# Tuning a minibinder against GreA

The target is transcription elongation factor GreA from the Parcubacteria group.

Target sequence: MGNQYFSKEGLEKLKEELQHRTDVLRPEIAQRIKEAKEQGDLTENAEFDAAKEAQSMNEGRIEGIRKILESAVIIKEGGAKHNIVGIGCTVEVESSGKRKKFVIVGVTESDPSKGLISNESPIGKALLGRKKGDVIKVSTPKGEMEYKIIDIK

Starting binder: GEPSEEEFEEILRRAIRERNRELRRELDRKLEENRIYGGGPYYAEEYKLEFFLRMLEFYREFRERLRRWRERMRRRQ

All structures and binding outcomes described here are computed predictions, not measurements.

## The first helix and the start of the second

Problem: What does E9K, on the binder's first helix, do to the starting design?

Solution: Predicted binding is improved. E9 only grazes target L42, whereas lysine rests against it and forms a salt bridge with target D41, so a positive charge seems to suit this loop. The variant becomes the baseline, the best design so far, on which trials build until another improves on it.

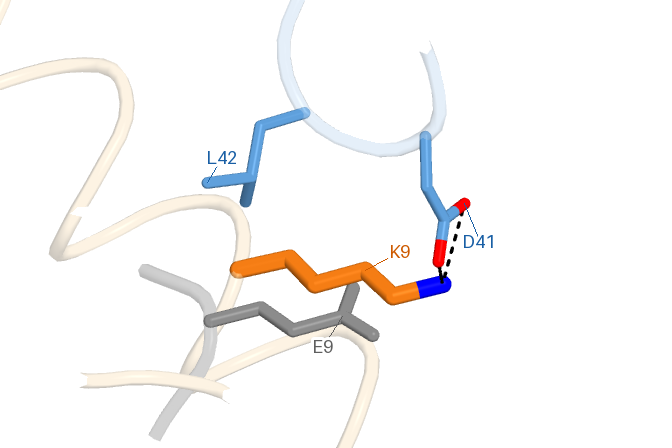
E9K beside target D41 and L42, with the old side chain gray, the new one orange and target residues blue. These views use one predicted model apiece and draw its polar contacts as dashes; the text goes by what most predictions agree on, which may be fewer bonds.

Problem: Does shortening a first-helix acid with E32D matter?

Solution: Predicted binding is essentially unchanged, so E32 stays. Aspartate gives up a contact with target P141, which appears dispensable.

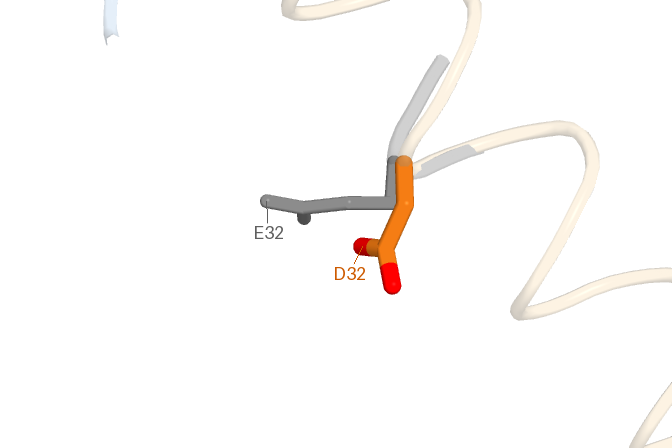
E32D, with the old binder overlaid on the new pose.

Problem: What follows from Y42L, early in the second helix?

Solution: Predicted affinity holds about level, and Y42 stays. Leucine loses tyrosine's hydrogen bond to target R61 but lies against target R61, V107 and E120, perhaps an even trade.

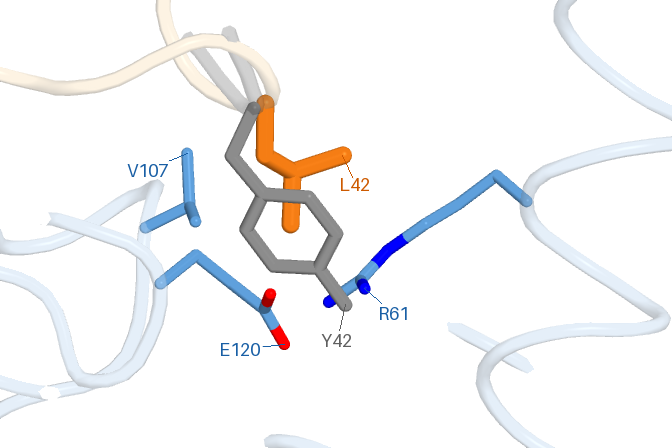
Y42L, overlaid in the new pose, near target R61, V107 and E120.

## The central face and its flanks

Problem: How does L49M/R60D, along the second helix, fare?

Solution: Predicted affinity falls. Methionine keeps leucine's contacts with target A54 and M57 and adds target N58. Aspartate pairs with target R32, but forfeits arginine's salt bridges to target E28 and E35 and sits near target E35 and E47. Repulsion is a plausible cause, though neither substitution is tested alone.

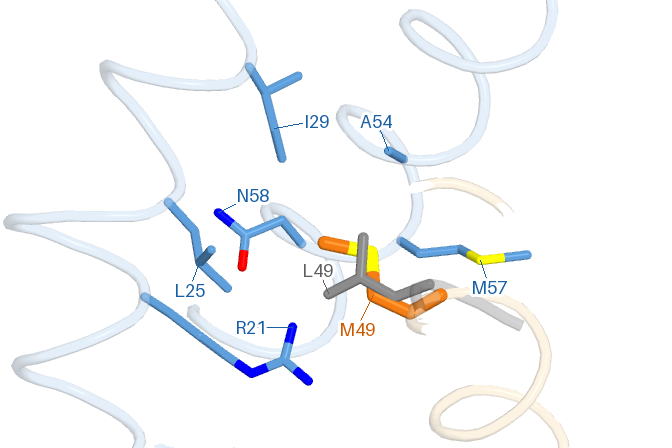
L49M among target R21, L25, I29, A54, M57 and N58.

Problem: What happens when Y37F removes a hydroxyl from the first helix?

Solution: Predicted binding is about the same, and Y37 stays. A hydrogen bond to target K100 and packing against target F102 give way to contact with target P112.

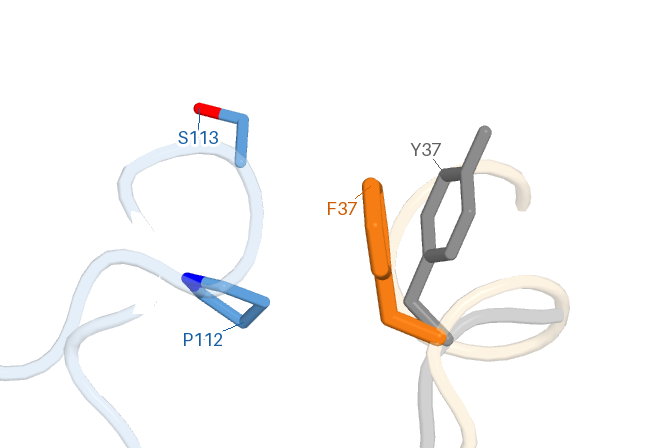
Y37F, overlaid in the new pose, near target P112 and S113.

Problem: How does R70N, late in the second helix, compare?

Solution: Predicted affinity hardly moves, so R70 remains. Asparagine has no lasting target contact, suggesting that arginine's salt bridge to target D41 adds little.

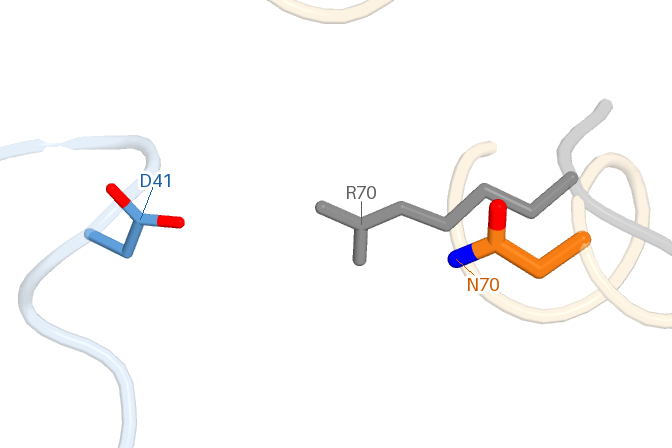
R70N near target D41.

Problem: What comes of replacing an arginine on each helix with R13K/R60Q?

Solution: Predicted binding is reduced. K13 touches target L42 but lacks arginine's hydrogen bonds to the backbone of target D41 and L42. Q60 stays against target R32 without bridging to target E28 and E35. Either loss could be responsible.

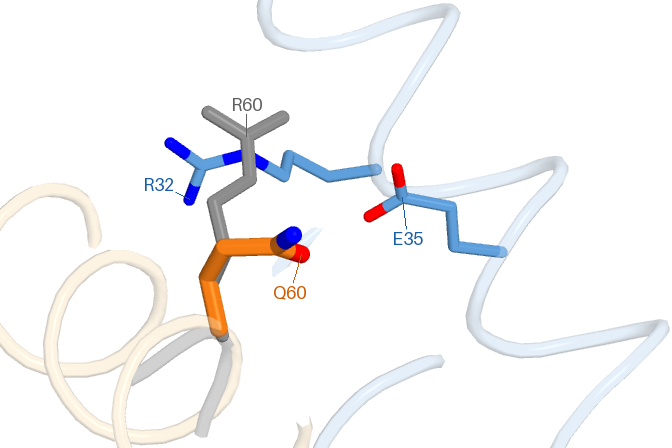
R60Q, overlaid in the new pose, near target R32 and E35.

Problem: What does L56H/R70Y do on the second helix?

Solution: Predicted affinity falls sharply. Histidine hydrogen-bonds to target E35 and E47 but abandons leucine's packing against target A50 and A51. Y70 loses the bridge to target D41. Since R70N tolerates that loss, the polar ring at binder position 56 is the likelier cause.

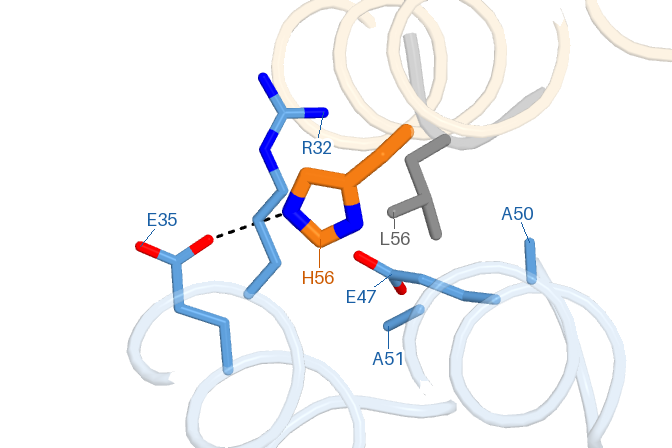
L56H among target R32, E35, E47, A50 and A51.

## Around target R61 and E17

Problem: Does Y42H, a smaller ring early in the second helix, make a difference?

Solution: Predicted binding is effectively unchanged, and Y42 stays. Histidine touches target R61 and T108 without tyrosine's hydrogen bond, which again looks unimportant.

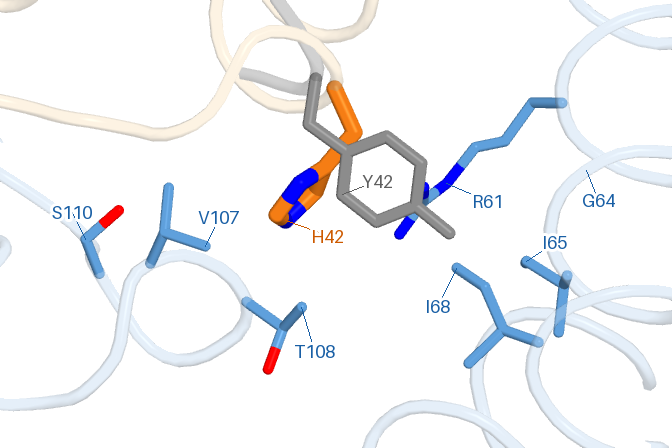
Y42H with nearby target residues, including R61, V107 and T108.

Problem: What if Y42E/Y43R makes both neighboring tyrosines charged?

Solution: Predicted affinity rises, and both substitutions join the baseline. E42 still lies against target R61, without the hydrogen bond. R43 keeps a hydrogen bond to the backbone of target S110, while its packing moves from that residue to target D111. Charge complementarity may help, but no salt bridge appears and neither substitution can be credited alone.

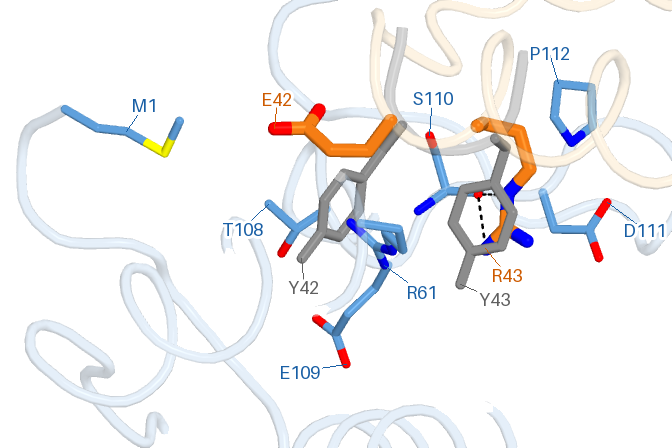
Y42E/Y43R with nearby target residues, including R61, S110 and D111.

Problem: How does E42W/L56V, enlarging one second-helix side chain and shrinking another, perform?

Solution: It reduces predicted binding. Tryptophan adds target I65 and V107 to the contact with target R61. Valine still meets target R32, A50 and A51, but loses contact with target E47 and the backbone hydrogen bond to target R32. It may fill the site less well, though tryptophan could share the blame.

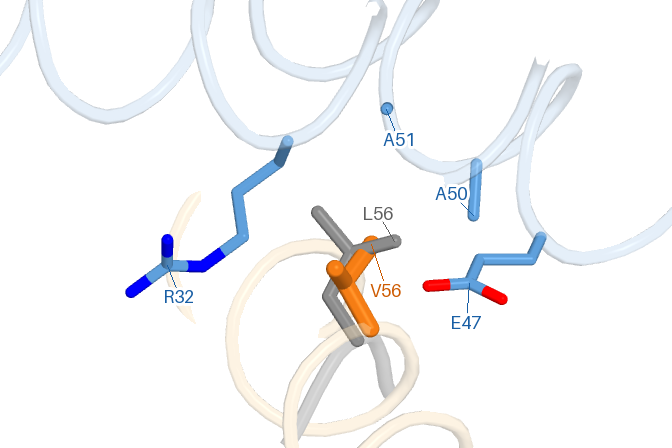
L56V among target R32, E47, A50 and A51.

Problem: What is the effect of E46K/F62M on the second helix?

Solution: Predicted binding is improved, and both are carried forward. K46 replaces a like-charge encounter with target E17 by a salt bridge, and binder E42 and E45 gain bridges to target R61 and R21, respectively. Binder residue 62 only brushes target L42 either way. The charge reversal is the likelier explanation, although it is not isolated.

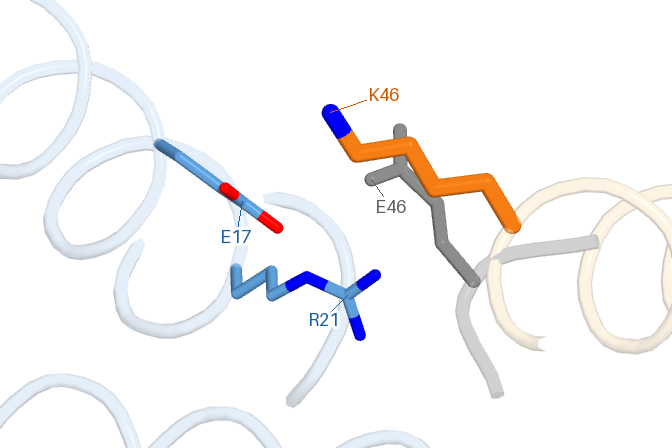
E46K beside target E17 and R21.

## Along the second helix and the target's L42 loop

Problem: What happens when R13F/L53W puts an aromatic ring on each helix?

Solution: Predicted affinity falls. F13 touches target L42 and E44 but loses arginine's hydrogen bonds to the loop backbone. W53 reaches beyond leucine's partner, target I29, to target E28 and R32, and the binder shifts. Added bulk or lost hydrogen bonds could explain the result.

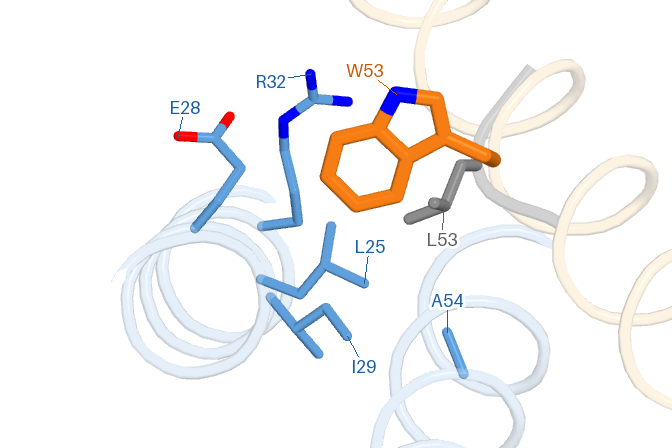
L53W among target L25, E28, I29, R32 and A54.

Problem: What does R60I do alone on the second helix?

Solution: Predicted binding is greatly reduced. Isoleucine still touches target R32 but cannot keep the salt bridge to target E35. The binder shifts, and its R63 also loses target E35 and Q39. R60 thus appears to anchor a charged network, consistent with both earlier trials replacing it.

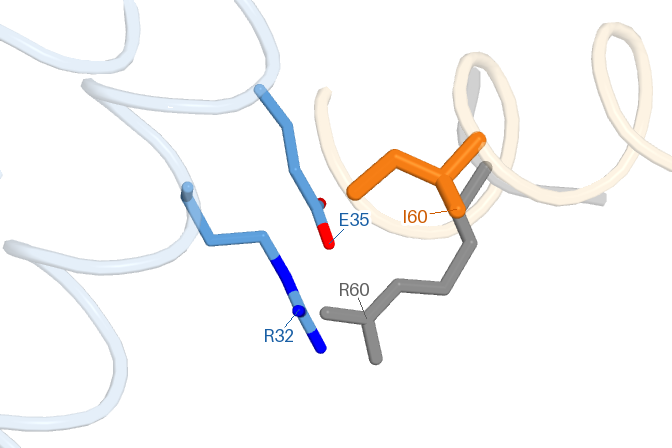
R60I, overlaid in the new pose, near target R32 and E35.

Problem: How does L49D/L66M, replacing two second-helix leucines, turn out?

Solution: Predicted affinity falls steeply. Aspartate gains a salt bridge to target R21 but surrenders packing against target A54 and M57, while M66 loosens contact with target L42. Placing a charge on a nonpolar patch probably costs most, though the pair leaves this uncertain.

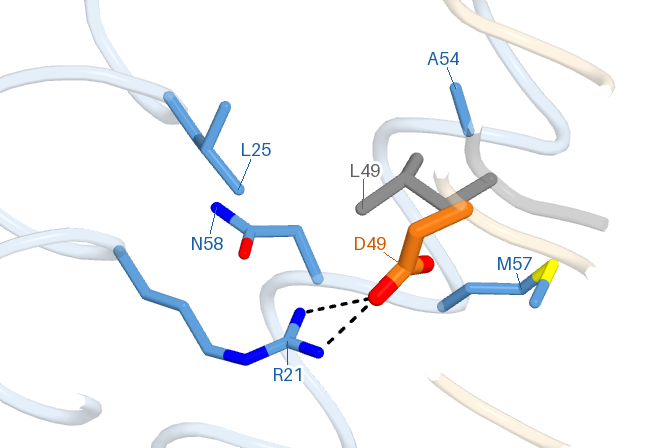
L49D among target R21, L25, A54, M57 and N58.

Problem: What results from F52D/R63K on the same helix?

Solution: Predicted binding is reduced by a wide margin. In the baseline, F52 covers target A50, E53 and M57, and R63 bridges to target E35 and E47. The variant cannot be placed reliably, so there are no new contacts to explain the drop.

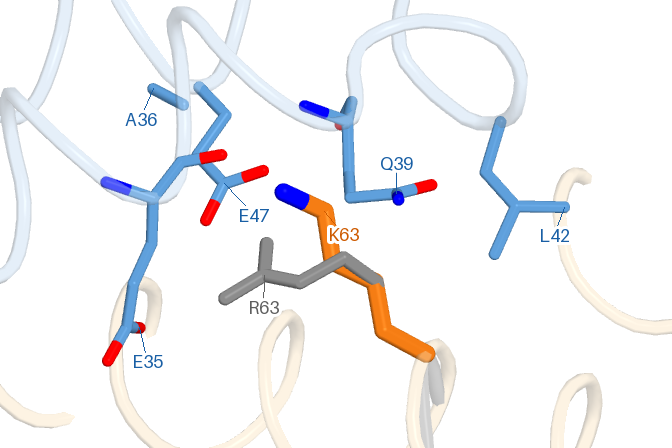
R63K, laid onto the baseline's pose, near target E35, A36, Q39, L42 and E47.

Problem: Does removing a second-helix charge with E42Q matter?

Solution: Predicted affinity is roughly steady, so E42 stays. Glutamine remains against target R61 without the salt bridge, which seems to contribute little.

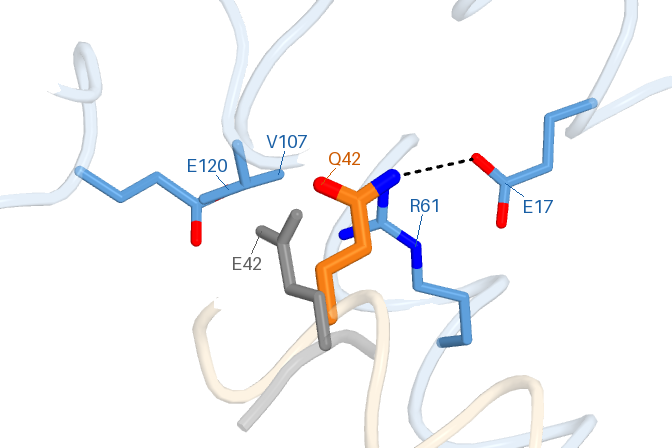
E42Q near target E17, R61, V107 and E120.

Problem: How does the second helix respond to the larger side chain of L49F?

Solution: Predicted binding is about unchanged, and L49 remains. Phenylalanine keeps target A54 and M57 and adds target R21, L25, I29 and N58 as the binder shifts. The site seems to accept a larger nonpolar group without rewarding it.

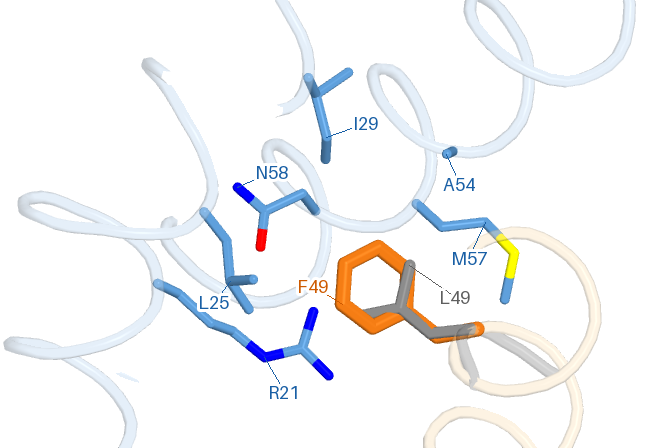
L49F, overlaid in the new pose, among target R21, L25, I29, A54, M57 and N58.

Problem: What does R13Y/F52M, with one substitution on each helix, bring?

Solution: Predicted affinity falls. Y13 keeps the hydrogen bond to the backbone of target L42 but loses the one to target D41. M52 retains target A50 and E53 while exchanging target M57 for A54. Either change may account for the decline.

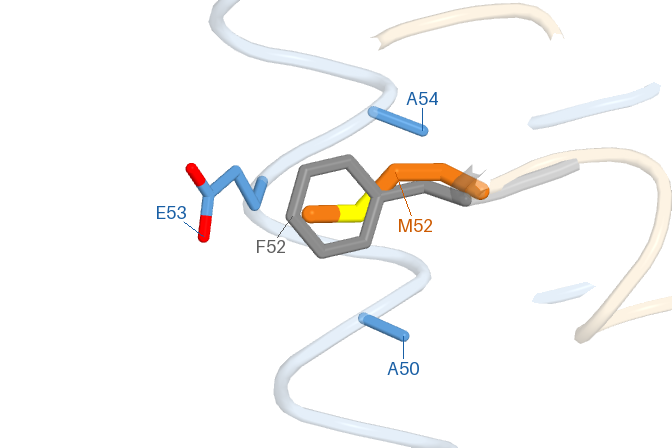
F52M, overlaid in the new pose, near target A50, E53 and A54.

## The whole interface

The best design carries E9K/Y42E/Y43R/E46K/F62M, and its predicted binding is greatly improved over the start.

Final binder: GEPSEEEFKEILRRAIRERNRELRRELDRKLEENRIYGGGPERAEKYKLEFFLRMLEFYREMRERLRRWRERMRRRQ

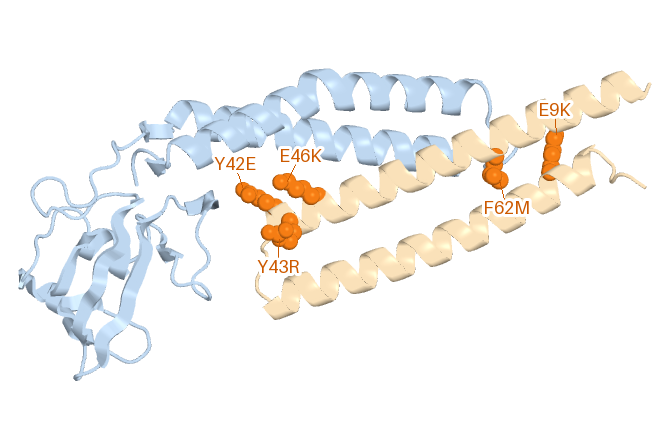
The final complex, with the target pale blue, the binder pale orange and side chains that differ from the start as orange spheres.

The predictions favor a nonpolar stripe of binder L49, F52, L53 and L56 against target I29, A50, A51, A54 and M57. Position 49 also accepts phenylalanine, while support for the other three comes from paired substitutions.

Around that stripe, they favor positive binder side chains: R60 facing target E35, R63 facing target E35 and E47, K9 facing target D41 and probably K46 facing target E17. Arginine also seems to suit binder position 13, beside the target's loop backbone. Binder positions 32, 37, 42 and 70 tolerate the single substitutions tried.

The predictions argue against replacing binder R60 and, less directly, against acids at binder positions 49 or 52, tryptophan at 53, and histidine or valine at 56. Extra contacts alone do not guarantee higher predicted affinity.